Student: The target is citrate lyase subunit gamma from Thermanaerovibrio: MMAGDGSPAVCLGGVLELIVESRAGTLESSDCLVCVYPSDRVEVRLKGVCARMYPERTRALVEEGLCRMGITGALVEIQDQGAILPTLRARLKTALSRAVGGVEG

The starting design is a 77-residue minibinder: MKELLKKLVELIENPKTSAEEILSLYKDIIEAASGKEREDAIISYNFSVKAAEKGSYDEMSDFLKEYAEYLLEKIEN

Predicted starting complex, target first:
Amino acid sequence: MMAGDGSPAVCLGGVLELIVESRAGTLESSDCLVCVYPSDRVEVRLKGVCARMYPERTRALVEEGLCRMGITGALVEIQDQGAILPTLRARLKTALSRAVGGVEG
Amino acid sequence: MKELLKKLVELIENPKTSAEEILSLYKDIIEAASGKEREDAIISYNFSVKAAEKGSYDEMSDFLKEYAEYLLEKIEN
Repeated sequence: MMAGDGSPAVCLGGVLELIVESRAGTLESSDCLVCVYPSDRVEVRLKGVCARMYPERTRALVEEGLCRMGITGALVEIQDQGAILPTLRARLKTALSRAVGGVEG
Repeated sequence: MKELLKKLVELIENPKTSAEEILSLYKDIIEAASGKEREDAIISYNFSVKAAEKGSYDEMSDFLKEYAEYLLEKIEN
């Protein structure tokens, strides 16, 4: 049996690094504020609706977003005011894109 | 509705498309939507307008594209 795919092909492992802190979103109703910070490891801190109602689902979504961008180290903080999934995905993508590109938001 | 959402994604990915063109198409999507989807679309539109007013076009684009893909997925189910 071949050694399976030990490669992190889905998770590119260290391709991109955050070079500044950044954020996206607001604390308005139905929104969320996503703040991201450079870090050597992945840490996810949740506050608000996502922390109370969907902590594991939200953490998985953050890890998926990091993996898709090839990011293996980031501190991600989400303060959720009732965002639906596409809102949360969008804010995360924007915050991470800014932090990788050197744009402090 | 499906064709409008696909067109929206295409406009967002075209670097020559203005924010005004994108938001104008999104208003058509709101008028085609109903119930919960319409309420969510209105909220999405309001956040996108606020982003565009601040010059945060990355926020606007990411938001509208993620939302359009979300709605497309729901329609196909």

How does it sit on the target?

Tutor: Every structure and binding outcome here is predicted rather than measured. On binder helix 3, Asp40 rests against target Ile84, Ile43 against target Ser30, and Phe47 against target Ser30 and Asp31, while Lys50 pairs with target Glu28.

On binder helix 4, Asp58 and Glu59 form salt bridges with target Arg98. Binder Asp62 pairs with target Lys93 and hydrogen-bonds to target Thr94. The binder's Phe63, Glu66, Tyr67 and Tyr70 cover target residues between Ile84 and Arg91.

Student: Call the best design so far the template, and compare each variant with it. How does the binder substitution Glu59Gln affect affinity?

Tutor: Predicted affinity falls sharply. Glu59 lies against target Arg98 in a salt bridge, whereas the variant has no reliable pose. Glutamine is similar in size but neutral, which suggests that the charge matters.

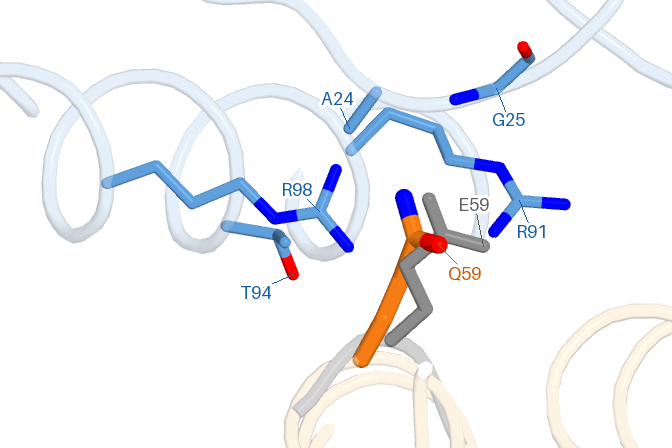
Glu59Gln is overlaid on the template pose, with the old side chain gray, the new one orange, and target residues including Arg91 and Arg98 blue. The close-ups each come from a single predicted structure, whose polar contacts are dashed; the description keeps to bonds found in a majority of the models.

Student: Does the Glu66Asp variant bind less well than the template?

Tutor: Yes, far less well in the prediction. Glu66 rests on target Arg89 and Ala90, and the variant cannot be placed with confidence. Aspartate keeps the charge but may be too short to reach.

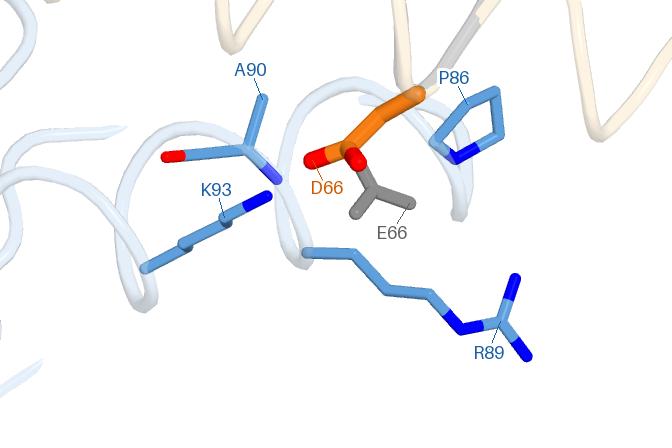
Glu66Asp is overlaid on the template pose near target Arg89 and Ala90.

Student: So if I introduce Glu59Asp, does binding go down?

Tutor: Yes, predicted binding drops steeply, leaving no dependable pose. Charge alone seems insufficient, and pairing with target Arg98 probably needs glutamate's length too.

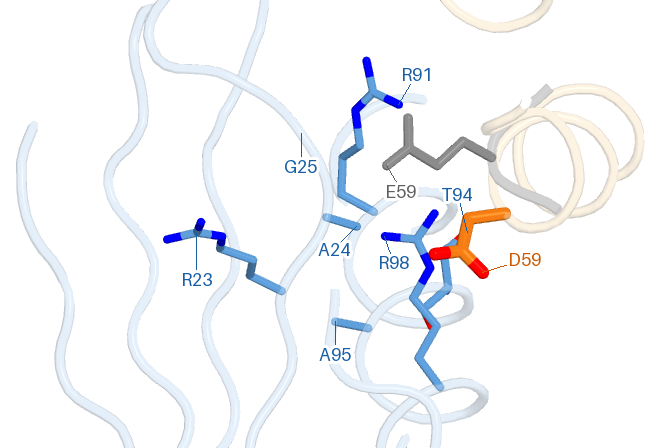
Glu59Asp is overlaid on the template pose near target Arg91, Thr94 and Arg98.

Student: What does Phe63Tyr do to affinity?

Tutor: It greatly reduces predicted affinity. Phe63 nestles against Thr87, Ala90 and Arg91 on a target helix, while the variant's placement is uncertain. There may be no room for the added hydroxyl.

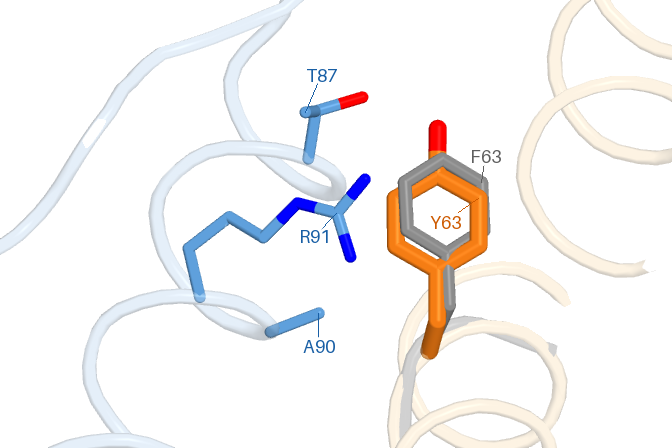
Phe63Tyr is overlaid on the template pose beside target Thr87, Ala90 and Arg91.

Student: Does Tyr70Arg improve complementarity at the interface?

Tutor: No, modelled binding is much worse. Tyr70 lies on target Pro86, and no convincing complex emerges with arginine. Aromatic rings stack well on proline, which a flexible, charged side chain probably cannot match.

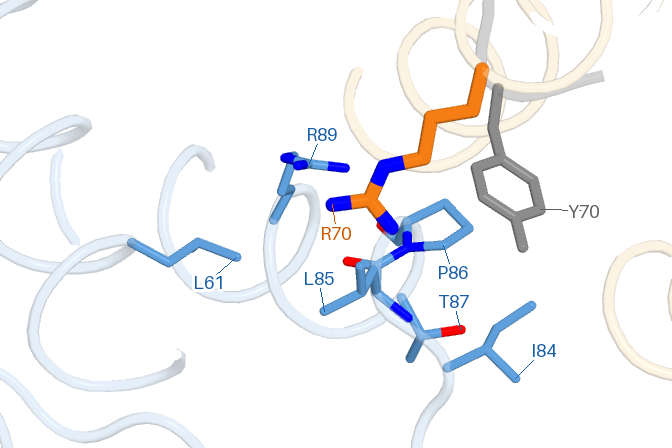
Tyr70Arg is overlaid on the template pose near target Leu85, Pro86 and Arg89.

Student: Evaluate the effect of Ile43His on affinity.

Tutor: Predicted affinity increases, and this variant becomes the template. Histidine touches target Ser30, just as isoleucine does. A polar ring may suit that polar loop better, though the contacts do not establish why.

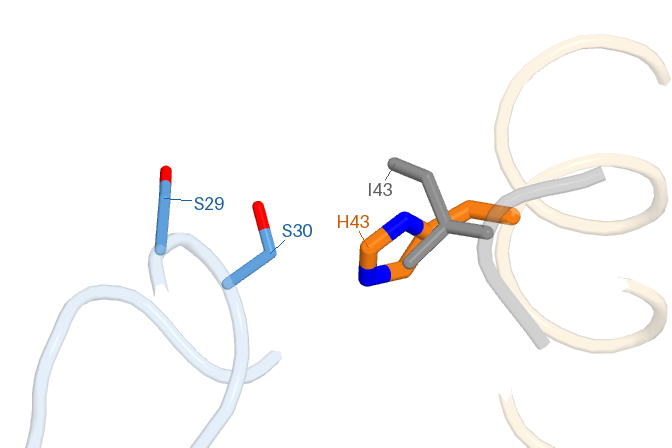
Ile43His is shown beside target Ser29 and Ser30.

Student: Does Glu69Asp bind less well than this new template?

Tutor: No, it is predicted to bind about as well, and the template keeps Glu69. This helix 4 residue only grazes target Arg68, and aspartate makes no lasting contact, so little seems to be at stake.

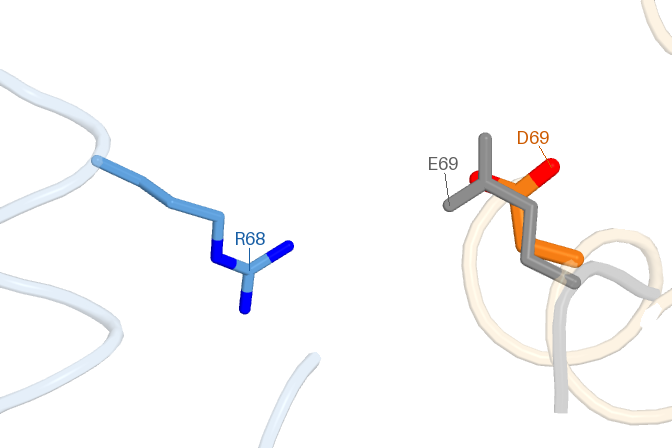
Glu69Asp is shown near target Arg68.

Student: If I introduce Glu66Asp with His43 now in the binder, does binding go down?

Tutor: Yes, computed binding again drops sharply, with no trustworthy pose. In this template Glu66 forms a salt bridge with target Arg68, besides touching target Arg89 and Ala90. Reach again looks important.

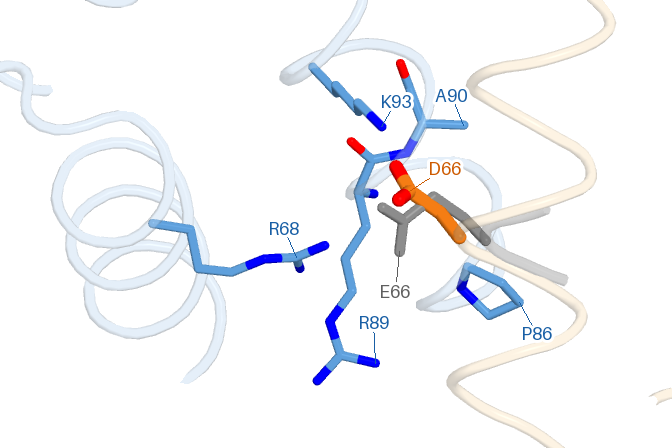
Glu66Asp is overlaid on the template pose near target Arg68, Arg89 and Ala90.

Student: What happens to affinity with Glu73Val?

Tutor: It is predicted to fall. Neither side chain at this helix 4 position holds a contact with the target, so the contacts do not explain the loss.

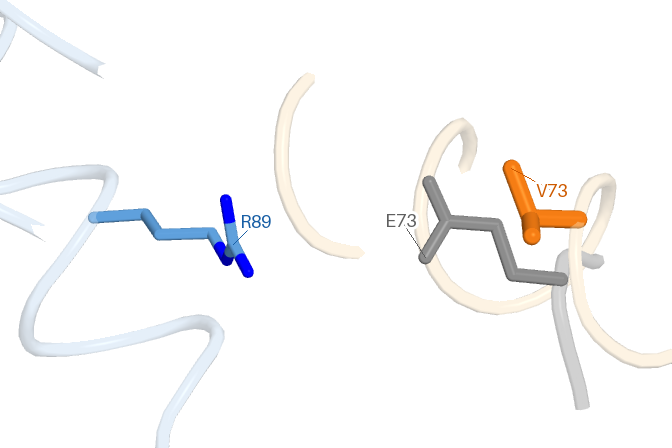
Glu73Val is shown with target Arg89.

Student: Does Tyr70Gly improve the fit?

Tutor: No, predicted binding worsens greatly. Tyr70 covers target Leu85 and Pro86 in this template, and the variant has no clear placement. Glycine removes the ring and tends to loosen helices, and either could contribute.

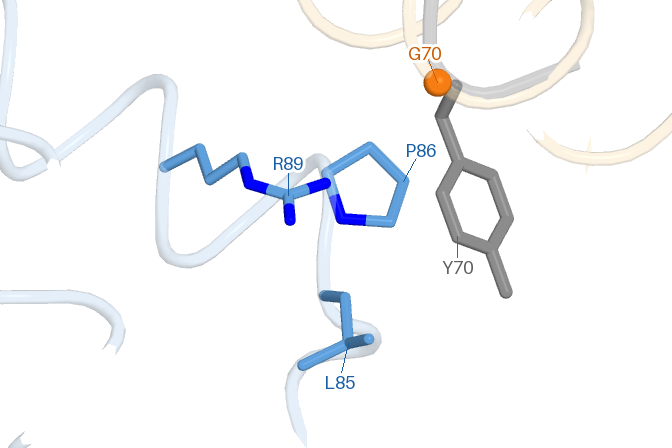
Tyr70Gly is overlaid on the template pose beside target Leu85 and Pro86.

Student: How does Phe47Tyr affect affinity?

Tutor: Computed affinity decreases a great deal. Phenylalanine lies on target Ser30 and Asp31, whereas tyrosine leans on target Arg91 and hydrogen-bonds to it. Binder His43 also loses target Ser30. The new bond apparently cannot repay the lost hold on that loop.

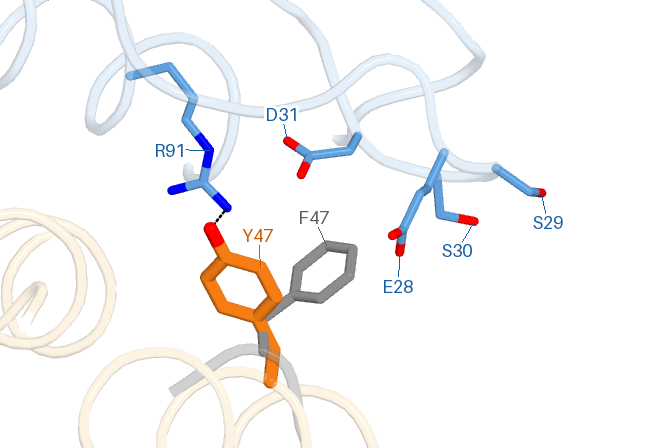
Phe47Tyr is shown with target Ser30, Asp31 and Arg91.

Student: Does Glu73Trp bind less well than the template?

Tutor: Yes, far less well by prediction, and its pose is unresolved. Glu73 has no stable target contact to lose. Since valine and tryptophan both remove an acid, a loose attraction to target Arg89 might matter, but that is conjecture.

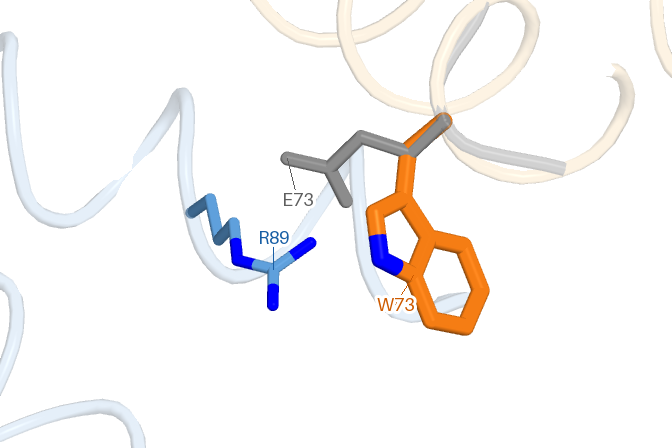
Glu73Trp is overlaid on the template pose near target Arg89.

Student: So if I introduce Phe63Leu, does binding go down?

Tutor: No, predicted binding rises greatly, and Leu63 joins His43 in the template. Leucine keeps the contacts with target Thr87, Ala90 and Arg91. Binder Glu59 gains a salt bridge with target Arg91, and binder Asp62 now touches target Ala90. A smaller side chain may let the helices settle closer, which would also fit the poor result with the larger tyrosine.

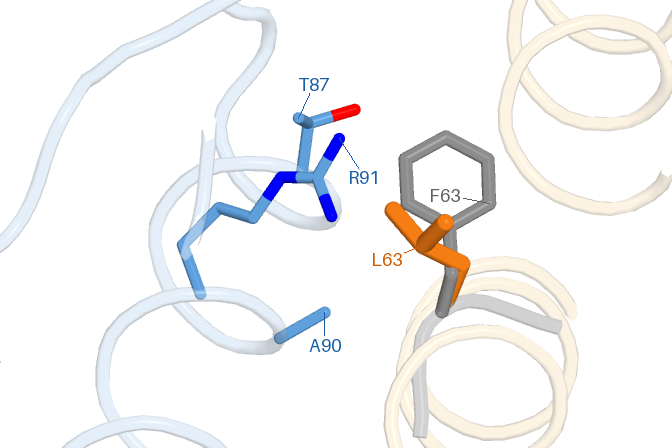
Phe63Leu is shown against target Thr87, Ala90 and Arg91.

Student: What does Glu59Met do to affinity?

Tutor: It reduces modelled affinity severely. Glu59 now bridges target Arg91 and Arg98, and the variant lacks a credible pose. Methionine offers length without charge, and all three replacements here suggest that both are needed.

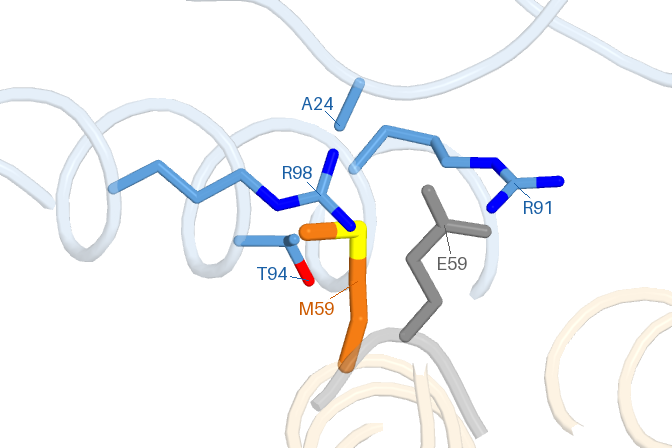
Glu59Met is overlaid on the template pose near target Arg91 and Arg98.

Student: Does Asp58Ser improve complementarity?

Tutor: No, predicted binding worsens. The salt bridge with target Arg98 gives way to packing and a hydrogen bond with target Glu104. Binder Glu59 also stops packing against target Arg98, and binder Leu63 loses target Thr87. The aspartate may help hold helix 4 in position.

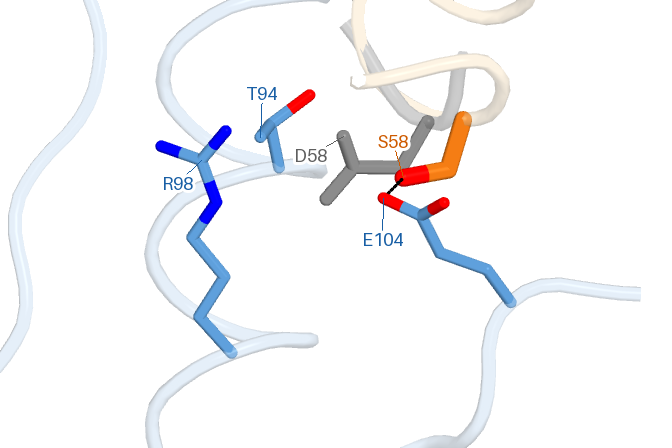
Asp58Ser is shown with target Thr94, Arg98 and Glu104.

Student: Evaluate the effect of Lys65Arg.

Tutor: There is no discernible effect on predicted affinity, so Lys65 stays. Either residue puts a positive charge on helix 4 close to target Lys93, presumably leaving any repulsion in place. Binder Asp62 loses its salt bridge to that lysine, at no evident net cost.

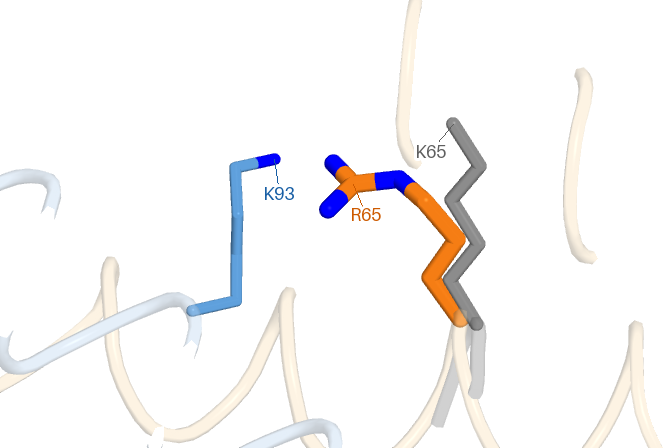
Lys65Arg is shown beside target Lys93.

Student: Does Val9Ile bind less well than the template?

Tutor: No, it is predicted to bind better and becomes the template. Position 9 lies in binder helix 1, where neither residue makes a steady target contact. Isoleucine might pack the binder's own fold better, but the contacts give no explanation.

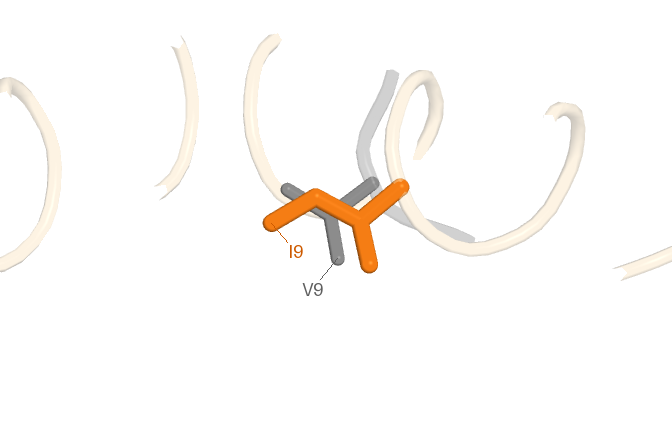
Val9Ile is shown with no target residue close enough to draw.

Student: Which design ranks best overall?

Tutor: The one carrying Val9Ile+Ile43His+Phe63Leu, which has a confidently modelled interface and is predicted to bind far better than the start: MKELLKKLIELIENPKTSAEEILSLYKDIIEAASGKEREDAIHSYNFSVKAAEKGSYDEMSDLLKEYAEYLLEKIEN

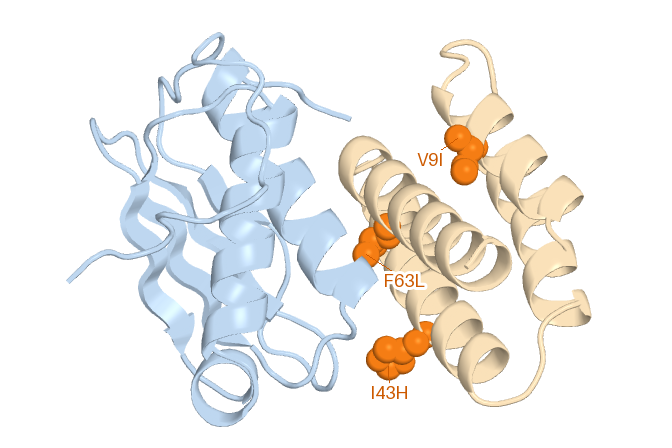
The final complex shows the target in pale blue and the binder in pale orange, with binder Ile9, His43 and Leu63 as orange spheres.

Student: What does this target want from a binder?

Tutor: The predictions favor acids on binder helix 4 facing the target's basic residues: aspartate at 58 for target Arg98, glutamate at 59 for target Arg91 and Arg98, and glutamate at 66 against target Arg89 and Ala90. They also favor leucine over an aromatic ring at 63, and tyrosine at 70 over target Pro86. On helix 3, histidine at 43 and phenylalanine at 47 suit the loop around target Ser30. Binder Asp40, Lys50, Asp62 and Tyr67 make contacts too, but no variant tests them.

Away from direct contact, the predictions prefer isoleucine at binder position 9, and glutamate over valine or tryptophan at 73. They argue against shortening the glutamates at 59 and 66, neutralizing 58 or 59, putting tyrosine at 47 or 63, and removing the ring at 70.